Interviewer: The target is the Ig-like C2-type domain of mouse Semaphorin-3A: PSLEERIIYGVENSSTFLECSPKSQRALVYWQFQRRNEDRKEEIRMGDHIIRTEQGLLLRSLQKKDSGNYLCHAVEHGFMQTLLKVT

The starting nanobody, numbered sequentially, is: QVQLQESGGGLVQAGGSLRLSCAASRSLSSGWYMNWYRQPPGMQRELVATITSYDETIYADSVKGRFTISRDRARNTVYLQMNSLKPEDTGVYYCNAFRLNEYGNGAEQYWGQGTQVTVSS

Folding the sequences together gives this model.
Amino acid sequence: PSLEERIIYGVENSSTFLECSPKSQRALVYWQFQRRNEDRKEEIRMGDHIIRTEQGLLLRSLQKKDSGNYLCHAVEHGFMQTLLKVT
Amino acid sequence: QVQLQESGGGLVQAGGSLRLSCAASRSLSSGWYMNWYRQPPGMQRELVATITSYDETIYADSVKGRFTISRDRARNTVYLQMNSLKPEDTGVYYCNAFRLNEYGNGAEQYWGQGTQVTVSS
């Protein structure tokens, strides 16, 4: 396994970027979010505040509720590998 | 268990259009990505288009602007509208449903049996 773990600090009402770029450009990146103190993870809904890019995930207008674990999974040919966990 | 059945494939001239359908045997709840893959002759299967559980669409660069993925939740069906077809679009097109479990440590997925698309020059 090649899981990378990072801690990224955000400033309330600003933006931060969660870098995740699998080597294969054919891989689909699946993002999950885990609230603190919960085992359950959920699919991230993209929109004006959370923007999917080819290089990662842009979090805009950060609030305290955005704190938690962000997981980046690369899916290629139906095989999944978790590449990144951000706290 | 979920069964996925593709339809709509066939022979079409370059520049033409086809609409593929993928019917699921039951409703898929939130968290499911629906994907179209294709396998060109003699090549590996490649991702073509994805629609997320929130209806965000993602396309391979080779098909952007020409293909459109969509979903009819009432009919449990995902579509791939293919316009401006080229001979290099020839291949077997597979429908795929993919979902990470809520603990992020495993995945559930289903594959259709595939539908042939042949684009003649």
């Amino acid at each position: 396994p090649s899981l990378e773990e990072r801690i990224i600090y955000g400033v309330e009402n600003s933006s931060t970027f969660l870098e995740c770029s699998p080597k294969s450009q054919r891989a689909l990146v699946y993002w999950q979010f885990q609230r603190r103190n919960e085992d359950r993870k959920e699919e991230i809904r993209m929109g004006d505040h959370i923007i999917r890019t080819e290089q990662g995930l842009l979090l805009r207008s950060l609030q305290k509720k955005d704190s938690g674990n962000y997981l980046c999974h690369a899916v290629e040919h139906g095989f999944m590998q978790t590449l990144l966990k951000v706290t | 268990q979920v069964q996925l059945q593709e339809s709509g494939g066939g022979l079409v001239q370059a520049g033409g259009s086809l609409r593929l359908s993928c019917a699921a045997s039951r409703s898929l709840s939130s968290g499911w990505y629906m994907n179209w893959y294709r396998q060109p002759p003699g090549m590996q299967r490649e991702l073509v288009a994805t629609i997320t559980s929130y209806d965000e669409t993602i396309y391979a660069d080779s098909v952007k602007g020409r293909f459109t993925i969509s979903r009819d939740r009432a009919r449990n069906t995902v579509y791939l509208q293919m316009n401006s077809l080229k001979p290099e679009d020839t291949g077997v097109y597979y429908c795929n449903a993919f979902r990470l479990n809520e603990y992020g440590n495993g995945a559930e997925q289903y594959w259709g049996q595939g539908t042939q698309v042949t684009v003649s020059s």

Designer: Every structure and binding outcome here is a computational prediction, not a measurement.

Interviewer: The first step swaps G31L and Y33F in the binder's CDR1 and T52S in CDR2. What happens?

Designer: The modelled interaction gets weaker. G31's backbone originally hydrogen-bonds to target Y30, while Y33 rests against target L28, Y30 and E43 and hydrogen-bonds to R52. Phenylalanine lacks that bonding hydroxyl, but the variant cannot be placed reliably, so the cause is uncertain.

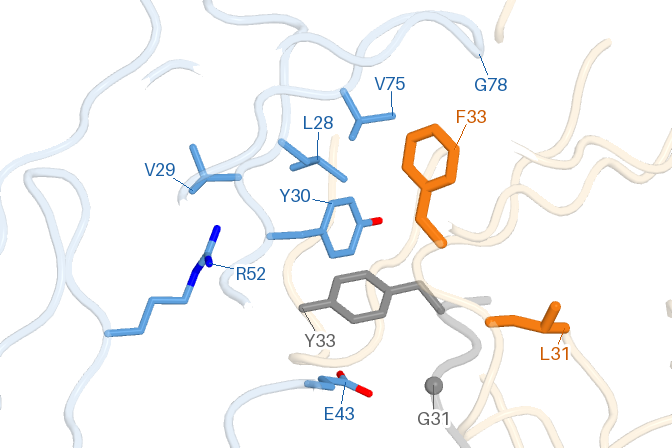
Y33F and G31L near target L28, Y30, E43 and R52, with old side chains gray, new ones orange and target residues blue. In every panel, a dashed line is a polar contact in that particular model; a bond that most other predictions lack is treated as absent in the text.

Interviewer: What about N35D, I58V and E102D on the starting design?

Designer: That is a much poorer predicted binder, with no dependable placement. In the incumbent, N35 grazes target L28, I58 leans on target R52, and CDR3's E102 forms a salt bridge with target R40. The shorter valine and aspartate may not reach those arginines.

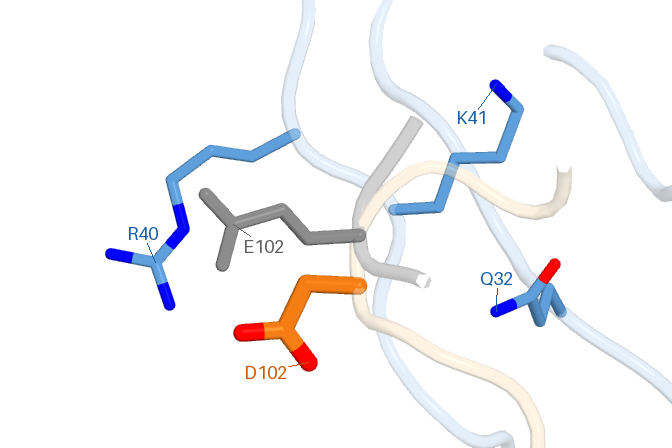
E102D with target Q32, R40 and K41.

Interviewer: And Y33M, F98W and E102R?

Designer: They are computed to be strongly unfavorable, and the binding position is unresolved. Y33 loses its ring, CDR3's F98 grows where it met target Y30 and V75, and arginine at 102 could be repelled by target R40 and K41.

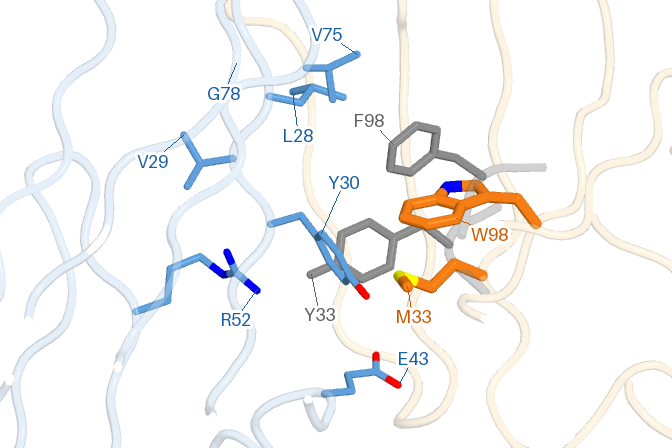
Y33M and F98W near target L28, Y30, E43 and V75.

Interviewer: Next come Y54W, E56M and E102Y.

Designer: The predicted interaction weakens, leaving no trustworthy structure. CDR2's Y54 originally lies along target E43, I44 and R45, while E56 and E102 pair with target R52 and R40. Removing both acids plausibly hurts against this arginine-rich surface.

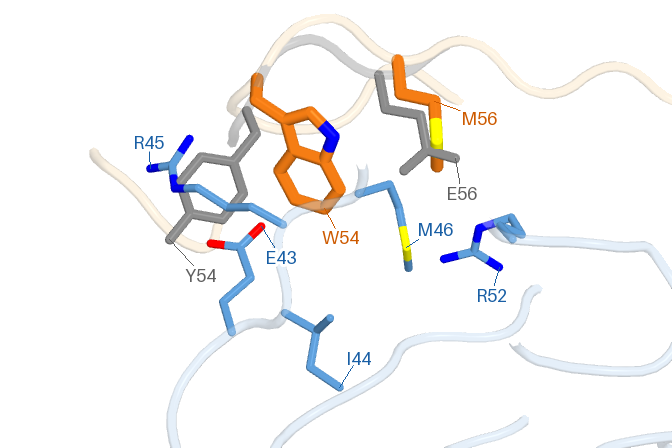
Y54W and E56M near target E43, R45, M46 and R52.

Interviewer: What do E56D, I58V and E102R do?

Designer: They give a poorer predicted binder whose orientation is unclear. Both side chains contacting target R52 get shorter, and the charge facing target R40 reverses. Either change could matter.

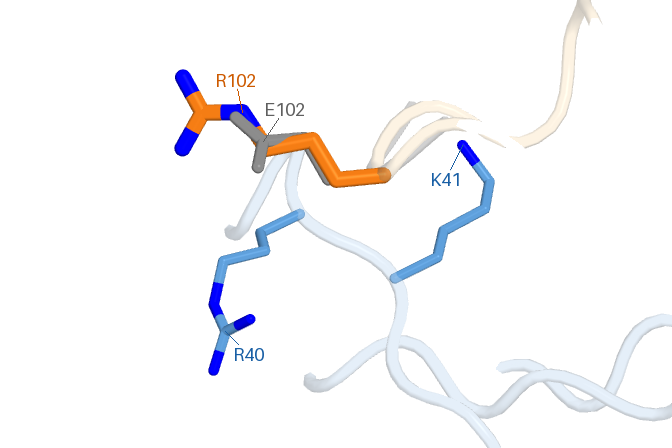
E102R with target R40 and K41.

Interviewer: How does T50S fare alone, in CDR2?

Designer: The modelled interaction is essentially unchanged. Without threonine's methyl group, the residue only brushes target L28, but framework L47 and E46 now meet target L28 and R26, perhaps compensating. The starting design remains the incumbent.

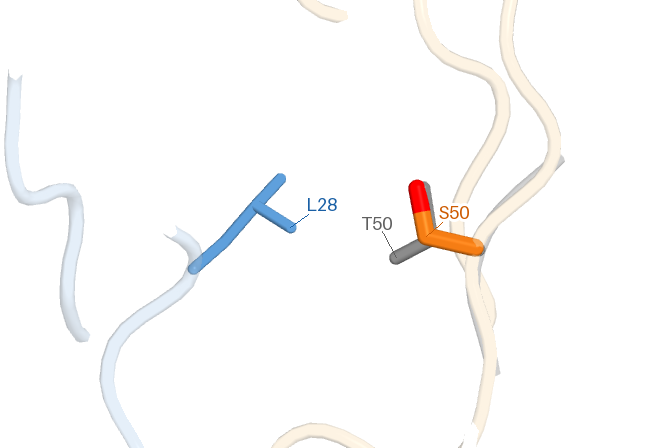
T50S with target L28.

Interviewer: Then L100V, in CDR3?

Designer: It is a much better predicted binder and becomes the incumbent. Valine keeps leucine's contacts with target Y30, Q32, H73 and M80. G31 gains a backbone hydrogen bond to target E43 and L47 reaches target L28, although E102's salt bridge drops out. The compact, branched side chain may let the surrounding surfaces seat better.

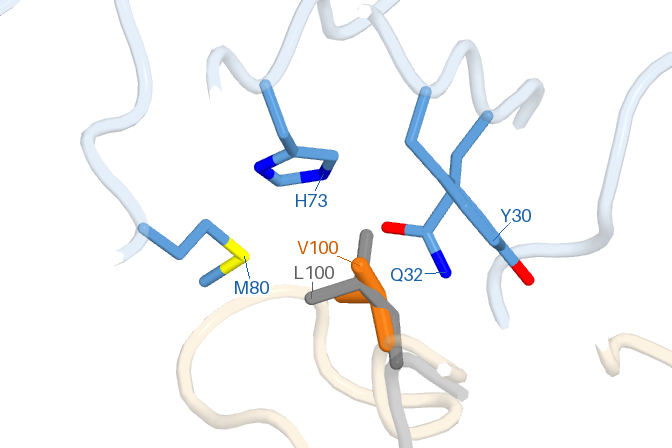
L100V with target Y30, Q32, H73 and M80.

Interviewer: On top of that, F98L, Y103H and A107Y, all in CDR3?

Designer: The modelled interaction gets stronger, so all three carry forward. L98 holds target L28, Y30 and V75 while releasing M80, and H103 preserves the backbone bond to target K41. Y107 only skims target G78, where alanine contacted M80. N35 settles against target L28, and Q109 loses its bond to target G78. These mixed changes don't explain the gain or single out one swap.

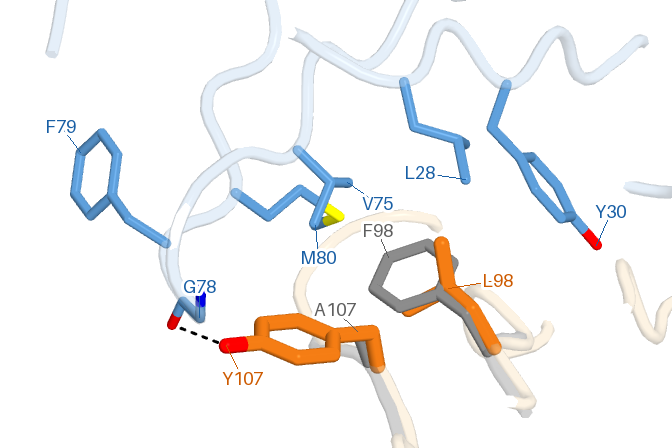
F98L and A107Y near target L28, Y30, V75, G78 and M80.

Interviewer: What follows from S30K, Y54W and G104F?

Designer: Predicted binding stays level, so the incumbent stands. CDR1's K30 brings positive charge near target R40, W54 gives up target I44, and F104 merely grazes target K41. G31 and Y33 lose their bonds to target Y30 and R52. New contacts, from H103 to target R40 and N105 to target H73 and F79, may offset that.

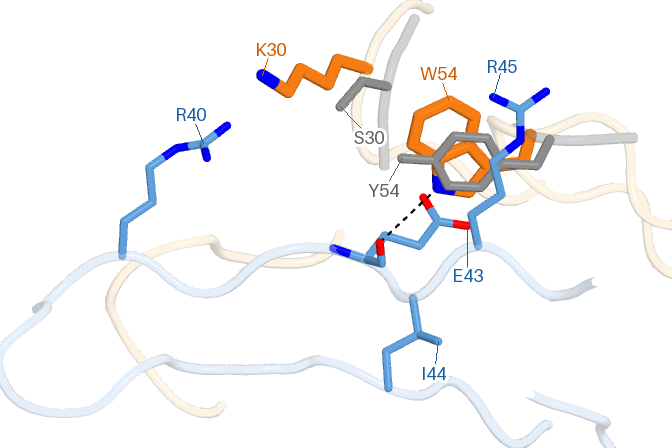
Y54W and S30K with target R40, E43, I44 and R45.

Interviewer: Suppose S53V accompanies Y54W and G104F instead.

Designer: The computed outcome is roughly neutral, though the binder shifts. CDR2's S53 hydrogen-bonds to target E43 through both backbone and side chain, whereas valine just rests against it. G31's bonds go too, but W54 and Y33 now bond to target E43 and H103 meets target R40, possibly making up the difference. Nothing is kept.

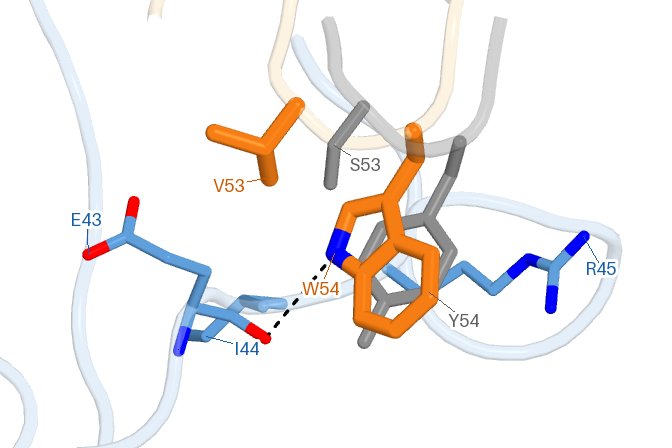
Y54W and S53V with target E43, I44 and R45.

Interviewer: And S53V by itself?

Designer: Alone, it is computed to be strongly unfavorable. Serine's bonds to target E43 vanish, as do G31's backbone bonds and Y33's contact with target L28. Y33 and Y54 pick up bonds to target E43, apparently not enough. The hydroxyl seems to organize this patch, and the previous step's companion swaps presumably cushioned its loss.

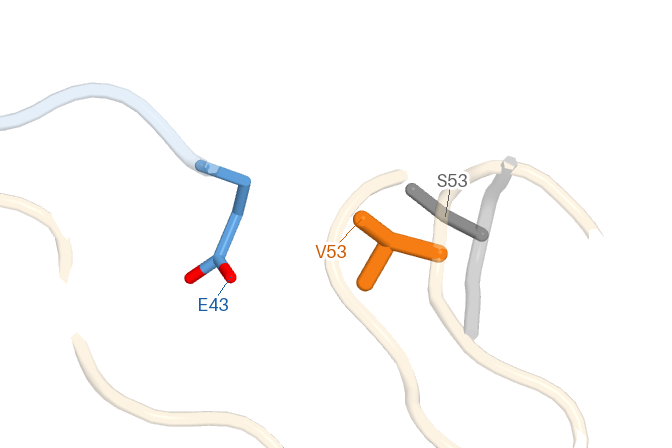
S53V with target E43.

Interviewer: What about R99K, in CDR3?

Designer: It makes no appreciable predicted difference and isn't adopted. Both residues are positively charged and only brush target Y30, so little changes at the interface.

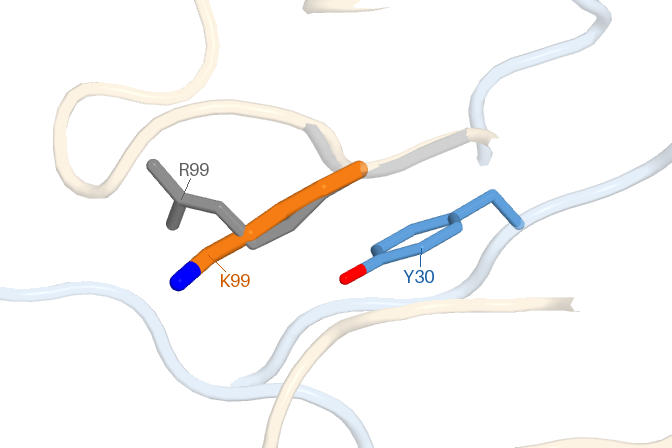
R99K with target Y30.

Interviewer: Now S30K, N35S and Y54W together?

Designer: The modelled interaction gets weaker. K30 finds no lasting partner, the shorter S35 pulls back from target L28, and W54 misses target I44. S30K and Y54W were tolerated alongside G104F, so either N35S or the absence of G104F could be responsible.

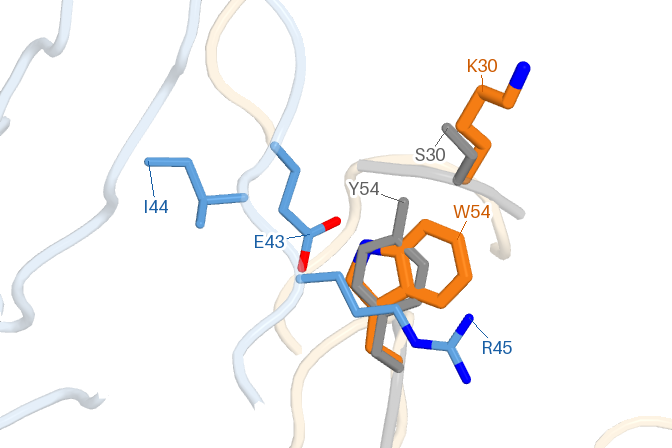
Y54W and S30K near target E43, I44 and R45.

Interviewer: How do G31E, Y33S and V100P compare with the incumbent?

Designer: They make a far poorer predicted binder that cannot be positioned with confidence. Glutamate adds negative charge where G31 bonded to target E43, and serine removes Y33's broad ring. Proline lacks a backbone NH, which could disrupt V100's hydrogen bond to target Q32.

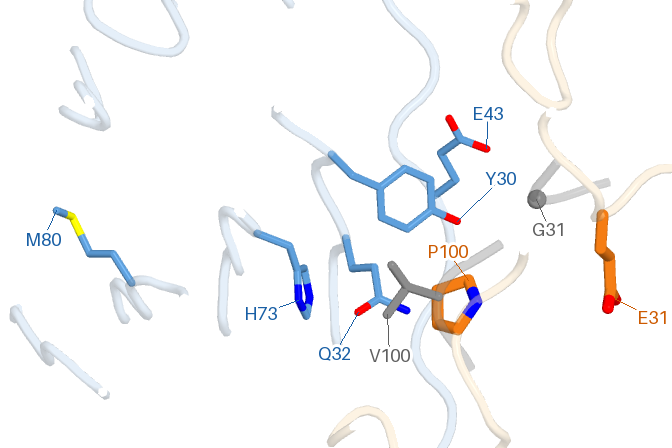
V100P and G31E near target Y30, Q32, E43 and H73.

Interviewer: Next are T52S, I58S and L98V.

Designer: Predicted binding weakens sharply. Position 52 is peripheral either way, but S58 scarcely reaches target R52, against which isoleucine lay. V98 retains target L28 and V75 yet loses Y30. Trimming these side chains probably leaves the interface underfilled.

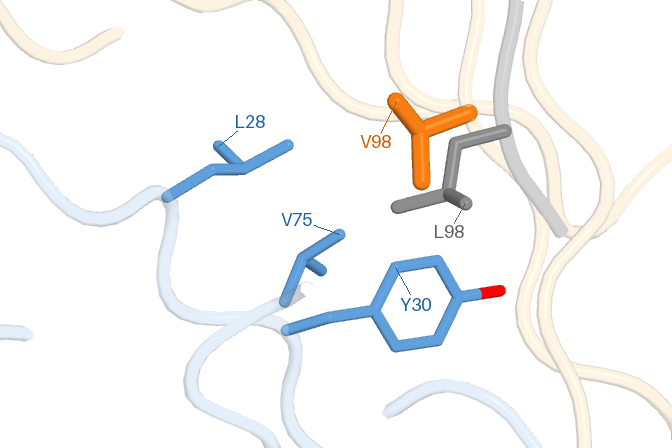
L98V with target L28, Y30 and V75.

Interviewer: What does Y33W do alone?

Designer: The swap is computed to be unfavorable. Tryptophan keeps target L28, Y30 and E43 and adds V29, but hydrogen-bonds to E43 instead of R52. G31 loses its bond to target E43, and E56 no longer lies against target R52. The larger ring seems to unsettle its neighbors.

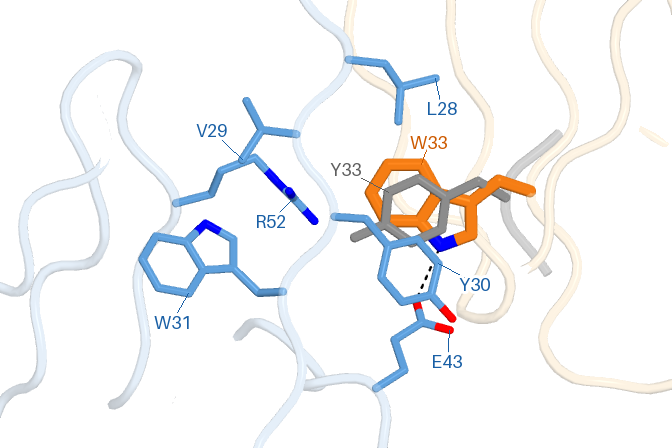
Y33W with target L28, V29, Y30, E43 and R52.

Interviewer: And L98V, R99Y and V100L?

Designer: The result is a much poorer predicted binder. V98 keeps only target Y30, Y99 makes no stable contact, and L100 lacks valine's backbone bond to target Q32. N35 and Y54 gain hydrogen bonds, but G31 loses target Y30 and Y33 loses target L28 and R52. This fits the earlier preference for valine at 100, without isolating it.

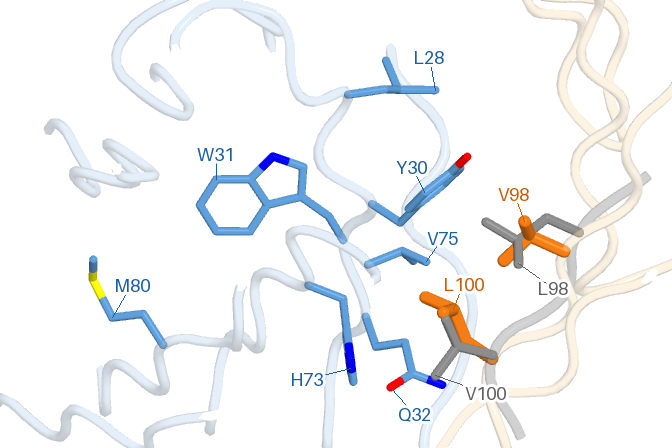
V100L and L98V near target L28, Y30, Q32, H73 and V75.

Interviewer: What happens with S53I?

Designer: The modelled interaction gets weaker. Like valine, isoleucine touches target E43 without serine's hydrogen bonds, and G31's bonds disappear despite new ones from Y33 and Y54. V100 also meets target E43 here, perhaps softening the loss relative to S53V.

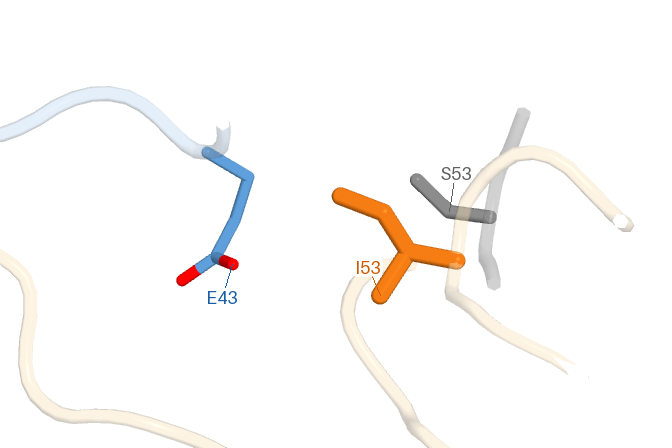
S53I with target E43.

Interviewer: What about Y33L, L98M and G106D?

Designer: Together they are computed to be highly unfavorable. L33 retains target L28 and Y30 but loses E43 and the bond to R52. M98 loses target Y30, and N35 slips off target L28. Like glycine, CDR3's D106 has no steady partner. The thinner central contact is a likely cause.

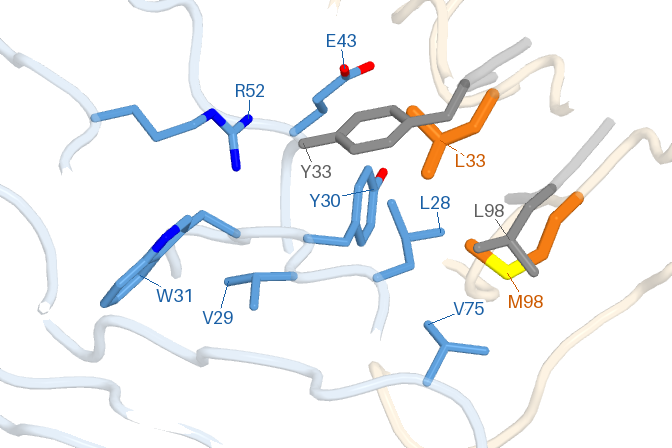
Y33L and L98M near target L28, Y30, E43, R52 and V75.

Interviewer: Which design comes out best overall?

Designer: The one carrying F98L, L100V, Y103H and A107Y. It is a far better predicted binder than the start, with a moderately confident modelled interface.

Its sequence is: QVQLQESGGGLVQAGGSLRLSCAASRSLSSGWYMNWYRQPPGMQRELVATITSYDETIYADSVKGRFTISRDRARNTVYLQMNSLKPEDTGVYYCNALRVNEHGNGYEQYWGQGTQVTVSS

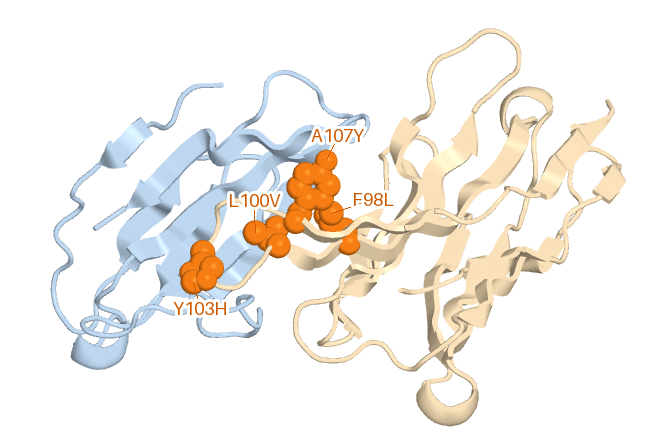
The whole final complex, target pale blue and binder pale orange, with side chains that differ from the start as orange spheres.

Interviewer: So what does this target want from a binder?

Designer: The predictions favor a snug hydrophobic fit over target L28, Y30, H73 and V75. Valine at binder position 100 has the clearest support, while leucine at 98 comes from a combined step. Tyrosine suits 33, covering this patch and bonding to target R52.

Around target E43, they favor serine at 53 and the backbone bonds of G31, with Y54 alongside. Binder positions 100 to 103 add backbone bonds to target Q32 and K41. The best design also keeps I58 against target R52, and glutamates at 46, 56 and 102 paired with target R26, R52 and R40, though none of these was changed alone.

The predictions argue against a lone hydrophobic swap at 53, tryptophan at 33 or a return to leucine at 100. More tentatively, since the evidence comes from combined swaps, avoid shrinking 58, putting valine at 98, or removing the negative charges that face the target's arginines.